The target is a Streptomyces protein containing a TetR/AcrR family transcriptional regulator C-terminal ligand-binding domain.

Target sequence: MDPAEIDTGSLRGDFHAMAVREDDCSMEQDTALMRSLVMAVHNSPELLQEFREWLIEPEMAEINKVLQRAVERGEIRADNPAIEYVLHMMLGAFVARNLIDGLPPTQEFLLSYVNAVVLPALGA

Starting minibinder sequence: MFFFKNRKKYKFIKQEILEELGDDDDEDVDEIEEILEEMDEFLEGDDDDELKKKIFDSMKELIEKLKESGNTKLLILLIKLFVAFV

Backbone model:
Amino acid sequence: MDPAEIDTGSLRGDFHAMAVREDDCSMEQDTALMRSLVMAVHNSPELLQEFREWLIEPEMAEINKVLQRAVERGEIRADNPAIEYVLHMMLGAFVARNLIDGLPPTQEFLLSYVNAVVLPALGA
Amino acid sequence: MFFFKNRKKYKFIKQEILEELGDDDDEDVDEIEEILEEMDEFLEGDDDDELKKKIFDSMKELIEKLKESGNTKLLILLIKLFVAFV
């Protein structure tokens, strides 16, 4: 299935699909490599711009598609201020899990976080 | 990527990387080409977790090396490769 086509018909379903997108072993490996990339780019405006252009902006665009469909379905208000922070919340939890808990992010962790934090912030 | 995989672009990005690398006789370029061969093997096979770990360990080591040498060009290629593969 094409990952860029998460569209389950509901905001909750879409966010749950995002949370289980990757198995726990692969997620741990992705996170470890991501930490190395963050450390490599954070001191270089040129590298950071490439990181944002190639990774961050496409993720933001896909999240915005999910959110726009939810707005059209009436699941969230178009002017909800949390909309602009969804990637910050999702990526922040993903990256920070290891620092805060000493554990890798897992499907269970992301599902719990989506249900407890992200969906309620969106009024869902 | 993190929540939205986009592996449809891997073959295209791999070709761009190979064209940009050309036939340079450089140890770091050789390492990237080796990583690409392993990525091809992984994508043709059955989700081999050990091979994925080997690939990512190699990328992690190369990232550190390129950061220390200040090789911005190759670091940009590794960013693209990470995005295309993940």
């Amino acid at each position: 299935m094409d990952p860029a086509e998460i569209d389950t018909g509901s905001l909750r379903g879409d966010f749950h699909a995002m949370a289980v997108r990757e198995d726990d072993c692969s997620m741990e490996q992705d996170t470890a490599l991501m930490r190395s990339l963050v450390m490599a780019v954070h001191n270089s405006p040129e590298l950071l711009q490439e990181f944002r252009e190639w990774l961050i902006e496409p993720e933001m665009a896909e999240i915005n598609k999910v959110l726009q469909r939810a707005v059209e379905r009436g699941e969230i208000r178009a002017d909800n201020p949390a909309i602009e922070y969804v990637l910050h919340m999702m990526l922040g939890a993903f990256v920070a899990r290891n620092l805060i808990d000493g554990l890798p992010p897992t499907q269970e962790f992301l599902l719990s976080y989506v249900n407890a934090v992200v969906l309620p912030a969106l009024g869902a | 990527m993190f929540f939205f995989k986009n592996r449809k672009k891997y073959k295209f990005i791999k070709q761009e990387i190979l064209e940009e690398l050309g036939d340079d006789d450089d140890e770091d370029v050789d390492e990237i080409e080796e990583i690409l061969e392993e990525m091809d093997e992984f994508l043709e096979g059955d989700d081999d977790d050990e091979l994925k770990k080997k690939i990512f360990d190699s990328m992690k080591e190369l990232i550190e090396k390129l950061k220390e040498s200040g090789n911005t060009k190759l670091l940009i290629l590794l960013i693209k490769l990470f995005v295309a593969f993940v």

All structures and effects described here come from comparing computed predictions, not from measurements.

What happens when the binder's Glu64, in helix 3, is mutated to Gln?

The predicted effect is positive. Neither side chain keeps a steady contact with the target, so there is no direct explanation, although the binder's N-terminal loop adjusts and its Phe3 gains a backbone hydrogen bond to target Glu59. This mutant becomes the parent, the design on which further mutations are made.

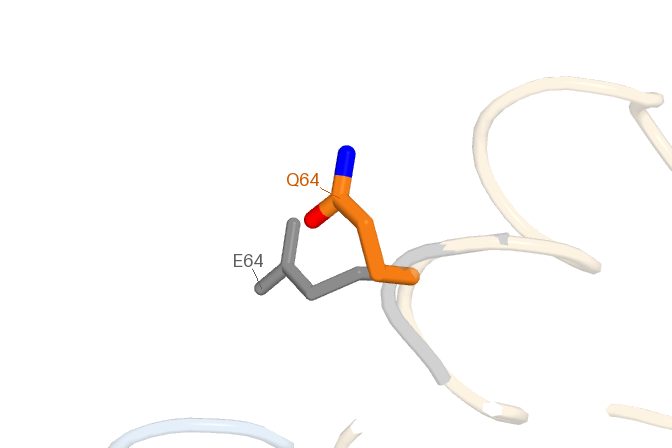
Glu64 to Gln, with the old side chain gray and the new one orange; target residues, otherwise blue, are too distant to be drawn. In every panel, a dashed line is a polar contact in that particular model; a bond that most other predictions lack is treated as absent in the text.

How does the binder respond to Glu37 to Asp in helix 2 with Thr72 to Val in helix 4?

Predicted binding is much weaker. Binder position 37 has no steady target contact in either form, and Val72 lies against target Glu46 and Leu47 just as threonine does. The N-terminal loop shifts, but the contacts do not account for so large a loss.

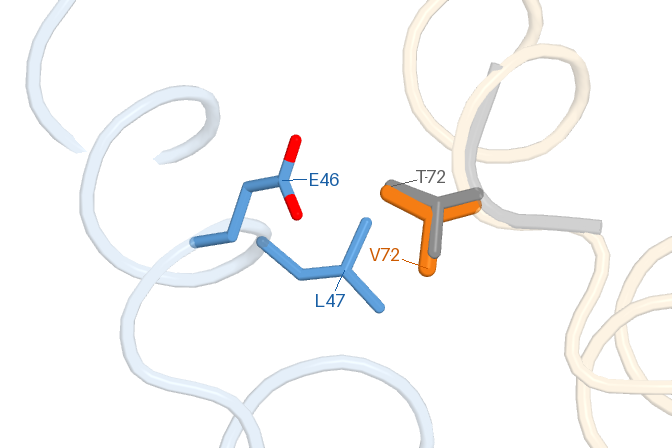
Thr72 to Val, beside target Glu46 and Leu47.

What about Lys60 to Glu and Lys67 to Asp, both in helix 3?

This mutant comes out behind in the prediction. Lys60 rests on target Leu33, which Glu60 only grazes, while position 67 keeps its contact with target Ala40. Looser packing may be responsible, as may added negative charge facing a rather acidic target, but the two mutations cannot be separated here.

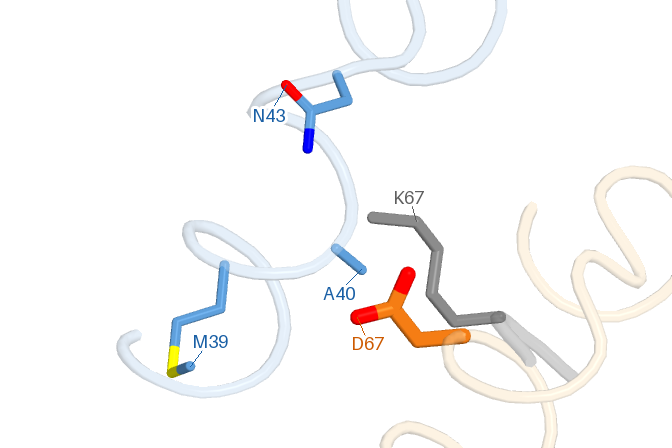
Lys67 to Asp, with target Met39, Ala40 and Asn43.

What follows from changing the binder's two ends, Met1 to Lys and Val86 to Ile?

The pair is expected to reduce affinity. Met1 lies against target Pro58, Glu59 and Glu62, whereas Lys1 finds no steady partner despite those acidic residues. Ile86 only brushes target Asp30, against which valine packs, and binder Phe3 loses target Leu87. Both ends seem to loosen.

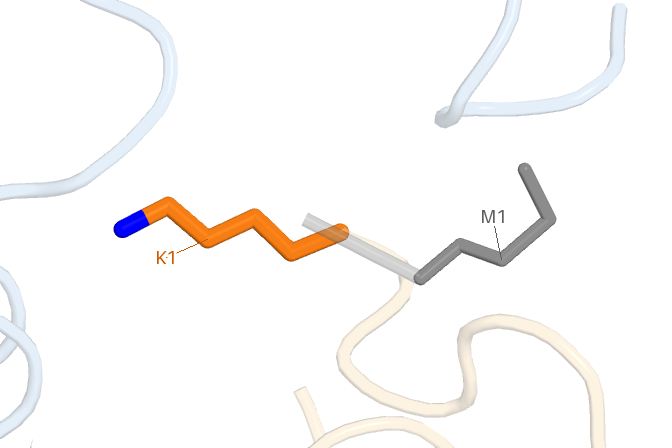
Met1 to Lys, with the old binder laid onto the new pose and no target residue near enough to draw.

How does Phe2 to Tyr in the N-terminal loop fare alongside Ile79 to Val in helix 4?

The calculation strongly disfavors this mutant and cannot place it reliably on the target. In the parent, Phe2 touches target Asp30, Met34 and Phe94, and Ile79 meets target Phe51. Adding a hydroxyl in mostly nonpolar surroundings could be costly, as could trimming a packed side chain.

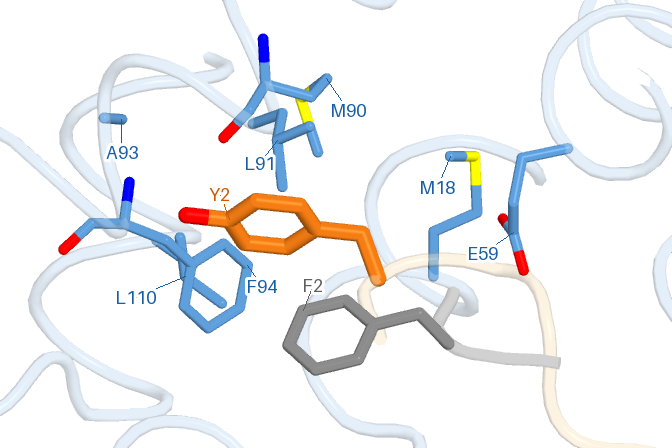
Phe2 to Tyr, laid onto the parent's pose, with target residues including Met18, Glu59, Met90, Leu91 and Phe94.

What is the effect of Lys5 to Gln in the same loop with Glu16 to Leu in helix 1?

The predicted effect is negative. Lys5 makes a salt bridge with target Glu22 and a backbone hydrogen bond to target Arg21; neutral Gln5 loses both and rests on target Ala4. Position 16 has no steady contact either way, so the lost polar interactions are a plausible, unproven cause.

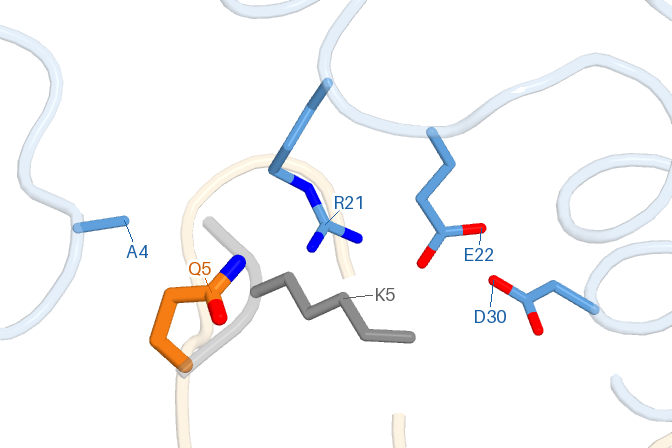
Lys5 to Gln, with target Ala4, Arg21, Glu22 and Asp30.

What happens with Phe4 to Val in the loop and Phe82 to Tyr in helix 4?

Predicted binding is stronger. Tyr82 retains the ring's contacts with target Leu33, Met34, Leu37 and Leu55 and adds a hydrogen bond to target Asp30, which seems to suit a nonpolar patch with an acidic edge. Val4 gives up the site formed by target Ile6, Met18, Glu62, Ile63 and Val66, but binder Phe3 moves in, perhaps compensating. Neither mutation can be credited alone, and both pass into the new parent.

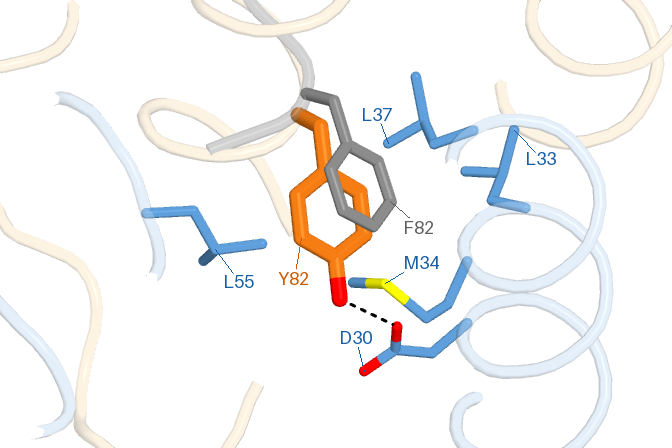
Phe82 to Tyr, among target Asp30, Leu33, Met34, Leu37 and Leu55.

How do Phe2 to Val and Asn6 to Pro in the loop combine with Lys80 to Arg in helix 4?

They come out behind in the prediction. In this parent, Phe2 sits among target Met18, Leu87, Met90, Leu91 and Phe94, and the smaller valine loses that whole cluster. Arg80 stays on target Trp54 and adds a salt bridge to target Glu50, apparently too little to compensate. Position 6 has no steady contact before or after.

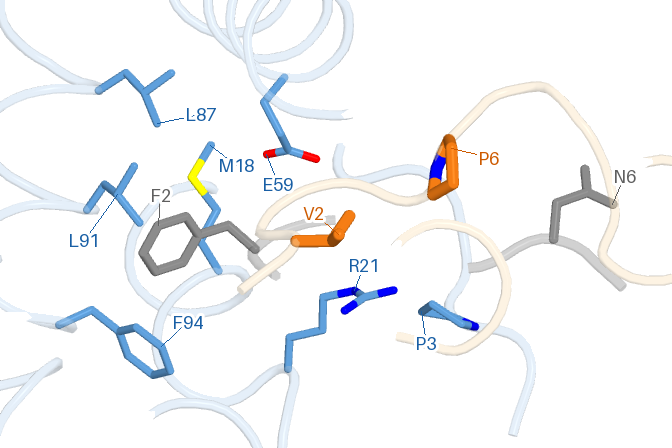
Phe2 to Val and Asn6 to Pro, with target residues including Met18, Arg21, Glu59, Leu91 and Phe94.

What do Lys52 to Ala and Lys67 to Tyr do in helix 3?

Together they are expected to reduce affinity. Alanine cannot make the hydrogen bond that Lys52 offers target Ser26, and Tyr67 reaches only the target residues that lysine already touches, Met39 and Ala40. The mutant appears to surrender a polar contact without gaining a new partner.

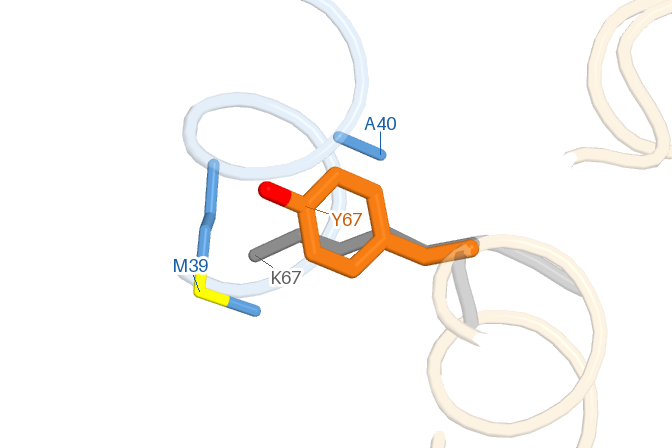
Lys67 to Tyr, next to target Met39 and Ala40.

What about Met1 to Trp, Lys8 to Ile and Ile79 to Phe together?

The predicted effect is strongly negative, and no dependable binding arrangement emerges. The parent's Met1 fits against target Leu55, Glu59 and Leu91, and Ile79 against target Phe51, while Lys8 in helix 1 just skims target Asp2. Bulky rings at positions 1 and 79 may crowd those sites, though the cause is unresolved.

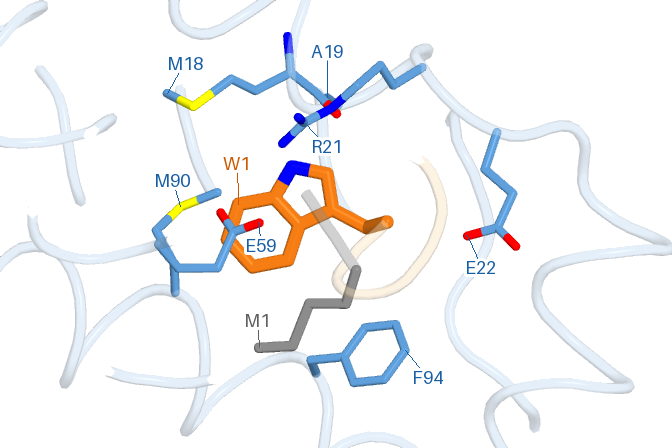
Met1 to Trp, with target residues including Met18, Arg21, Glu59, Met90 and Phe94.

What does Val86 to Gln do on its own?

Predicted binding is essentially unchanged, and the parent is kept. The C-terminal valine touches target Asp30 and makes a backbone hydrogen bond to target Arg21, whereas glutamine only brushes them. Binder Ile79 meanwhile picks up target Glu50. The terminal contacts seem to contribute little.

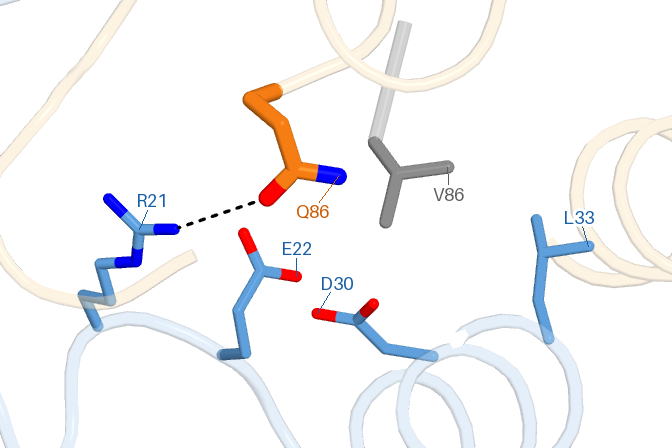
Val86 to Gln, near target Arg21, Glu22, Asp30 and Leu33.

How does the binder fare with Lys53 to Ser in helix 3 and Tyr82 to His?

It falls far behind in the prediction, with its placement left uncertain. Lys53 scarcely reaches target Gln29, while Tyr82 bonds to target Asp30 and covers the adjoining nonpolar patch. Histidine, being smaller and more polar, may be unable to do both jobs.

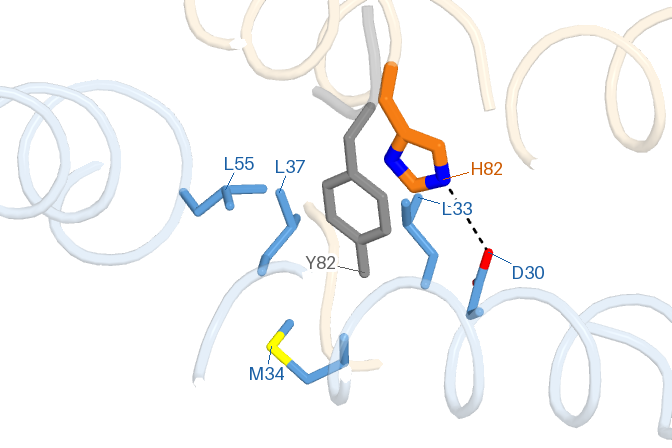
Tyr82 to His, with target Asp30, Leu33, Met34, Leu37 and Leu55.

And with Phe2 to Leu and Tyr82 to Glu?

Predicted binding is much weaker, and the modelled complex is too uncertain to interpret. Judging from the parent, Glu82 would bring a negative charge beside target Asp30 and into nonpolar surroundings. Leu2 would also fill less of the hydrophobic pocket that holds Phe2.

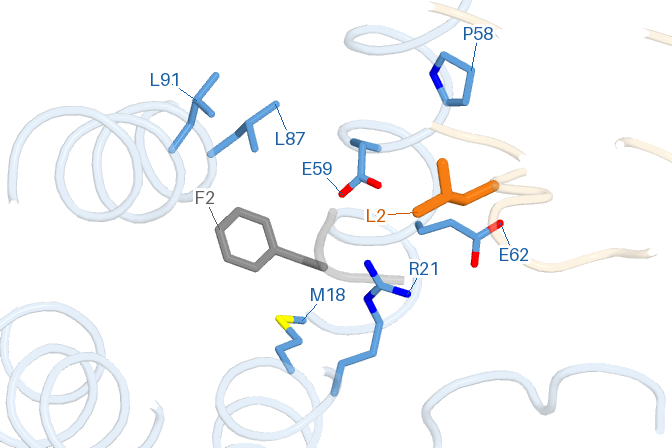
Phe2 to Leu, laid onto the parent's pose, with target residues including Met18, Glu59, Leu87 and Leu91.

What results from combining Phe2 to Leu, Phe3 to Tyr and Ile79 to Val?

This mutant is heavily disfavored by the calculation. Leu2 keeps target Met90 and Leu91 but loses the rest of its pocket. Tyr3 leaves the site around target Ile6, Ile63 and Val66 and hydrogen bonds to target Asp30 instead. Val79 still meets target Phe51, so the loop is the likelier source of the loss, with new hydrogen bonds seemingly a poor exchange for nonpolar packing.

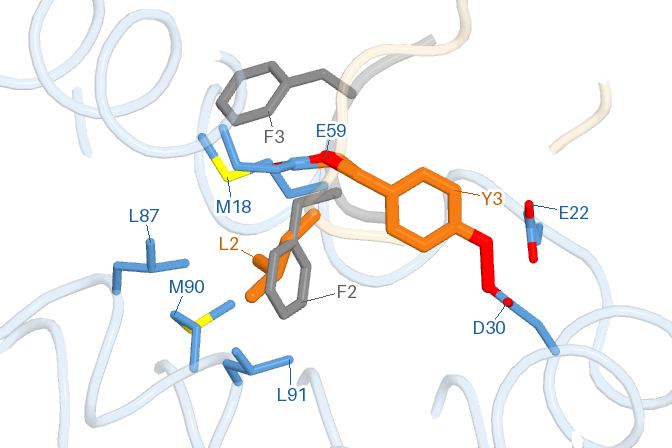
Phe3 to Tyr and Phe2 to Leu, with the old binder laid onto the new pose, near target residues including Asp30, Glu59, Met90 and Leu91.

What does Lys53 to Ser do by itself?

The predicted effect is about neutral, so the parent stays. Serine turns a glancing contact with target Gln29 into a hydrogen bond without evident benefit. This suggests that Tyr82 to His causes the large loss seen when those mutations are paired.

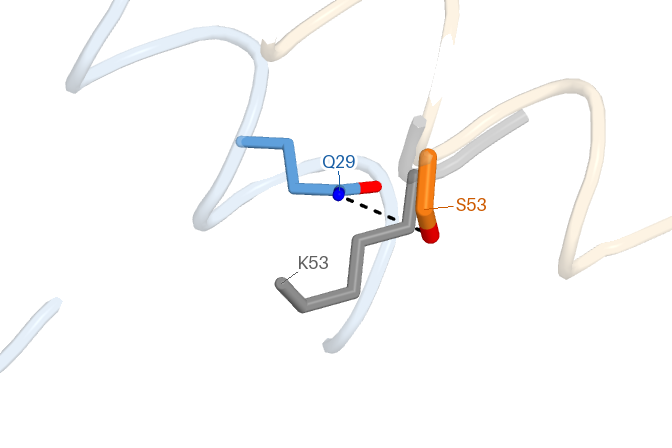
Lys53 to Ser, beside target Gln29.

How does Phe2 to His fare with Lys80 to Arg?

The calculation disfavors the pair. His2 hydrogen bonds to target Glu59 but abandons the hydrophobic pocket, while binder Met1 loses target Leu55 and binder Phe3 loses target Ile6. Arg80 again forms its salt bridge with target Glu50, which apparently cannot offset the loop's lost packing.

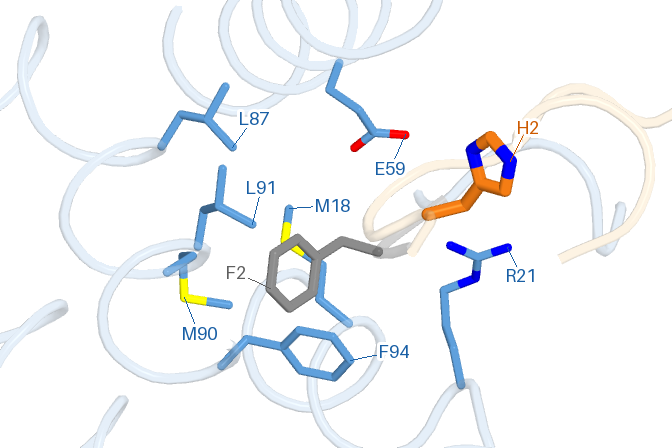
Phe2 to His, with target residues including Met18, Glu59, Leu87, Met90, Leu91 and Phe94.

What happens when Arg7 to Ile in helix 1 joins Leu75 to Lys and Ile76 to Phe in helix 4?

The combination is expected to reduce affinity sharply, and it yields no trustworthy bound structure. In the parent, Arg7 has no steady target contact, Leu75 rests on target Leu47, and Ile76 on target Glu50. A charge against that leucine, or a bulky ring next door, could unseat helix 4.

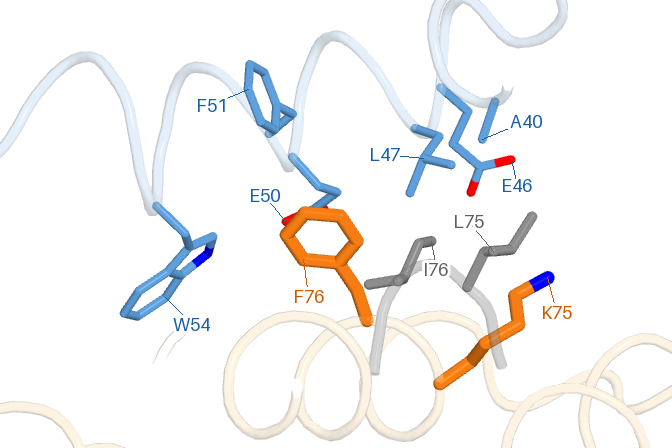
Ile76 to Phe and Leu75 to Lys, with target residues including Leu47, Glu50, Phe51 and Trp54.

What about Ile63 to Val and Lys67 to Asp in helix 3, together with Val86 to Gln?

This mutant comes out ahead in the prediction and becomes the parent. Val63 keeps target Ser36 and Leu37, while Asp67 stays on target Ala40 and trades contact with target Met39 for a hydrogen bond to target Asn43. Binder Gln64 gains a hydrogen bond to target Ser36, and binder Phe56 and Lys60 gain packing, suggesting that helix 3 settles closer. Gln86 hardly touches the target and is neutral alone. Since Asp67 also appears in a disfavored mutant, the credit belongs to the combination.

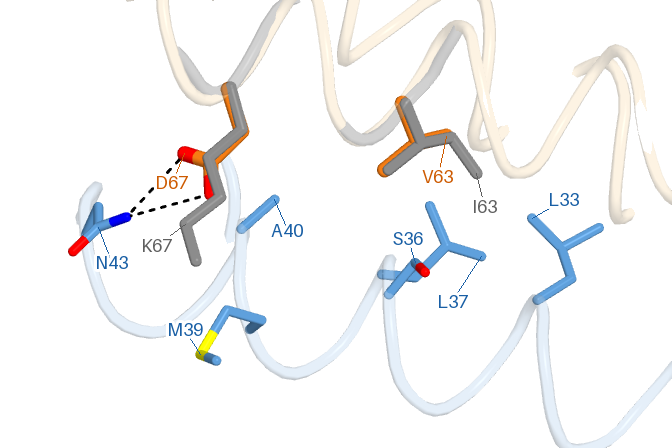
Ile63 to Val and Lys67 to Asp, with target residues including Ser36, Leu37, Ala40 and Asn43.

Which design is best overall?

It is this last parent, whose predicted binding is much stronger than the starting design's and whose interface is modelled with confidence. It carries Phe4 to Val, Ile63 to Val, Glu64 to Gln, Lys67 to Asp, Phe82 to Tyr and Val86 to Gln.

Final sequence: MFFVKNRKKYKFIKQEILEELGDDDDEDVDEIEEILEEMDEFLEGDDDDELKKKIFDSMKELVQKLDESGNTKLLILLIKLYVAFQ

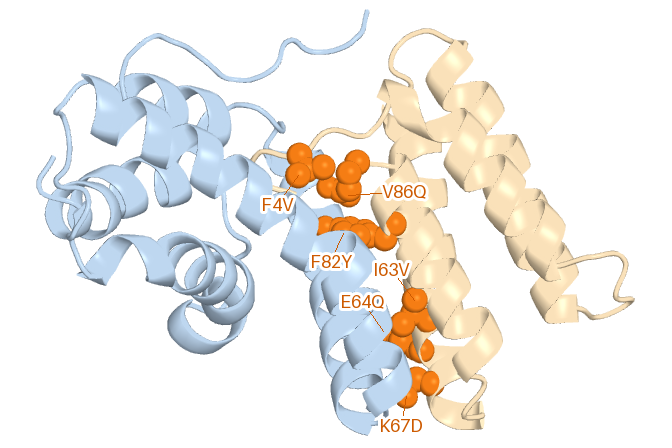
The whole final complex, with the target pale blue, the binder pale orange and the side chains that differ from the start as orange spheres.

What does this target want from a binder?

The predictions favor a hydrophobic N-terminal loop, with Met1 against target Leu55 and Leu91, Phe2 in the pocket around target Met90 and Phe94, and Phe3 beside target Ile63 and Val66. In helix 4, they favor aliphatic Leu75 and Ile79 facing target Leu47 and Phe51, and Tyr82, which combines nonpolar packing with a hydrogen bond to target Asp30. In helix 3, the favored design lays Phe56, Met59 and Val63 over target Leu33 and Leu37, with polar Gln64 and Asp67 bonding to target Ser36 and Asn43. Binder positions 53 and 86 tolerate serine and glutamine, respectively.

The calculation disfavors mutants with smaller or more polar residues in place of Phe2, histidine or glutamate at 82, a resized side chain at 79, lysine at 75 or valine at 72, although each of these comes with other mutations. Throughout, the predictions favor hydrogen bonds and salt bridges only where the main hydrophobic sites stay filled.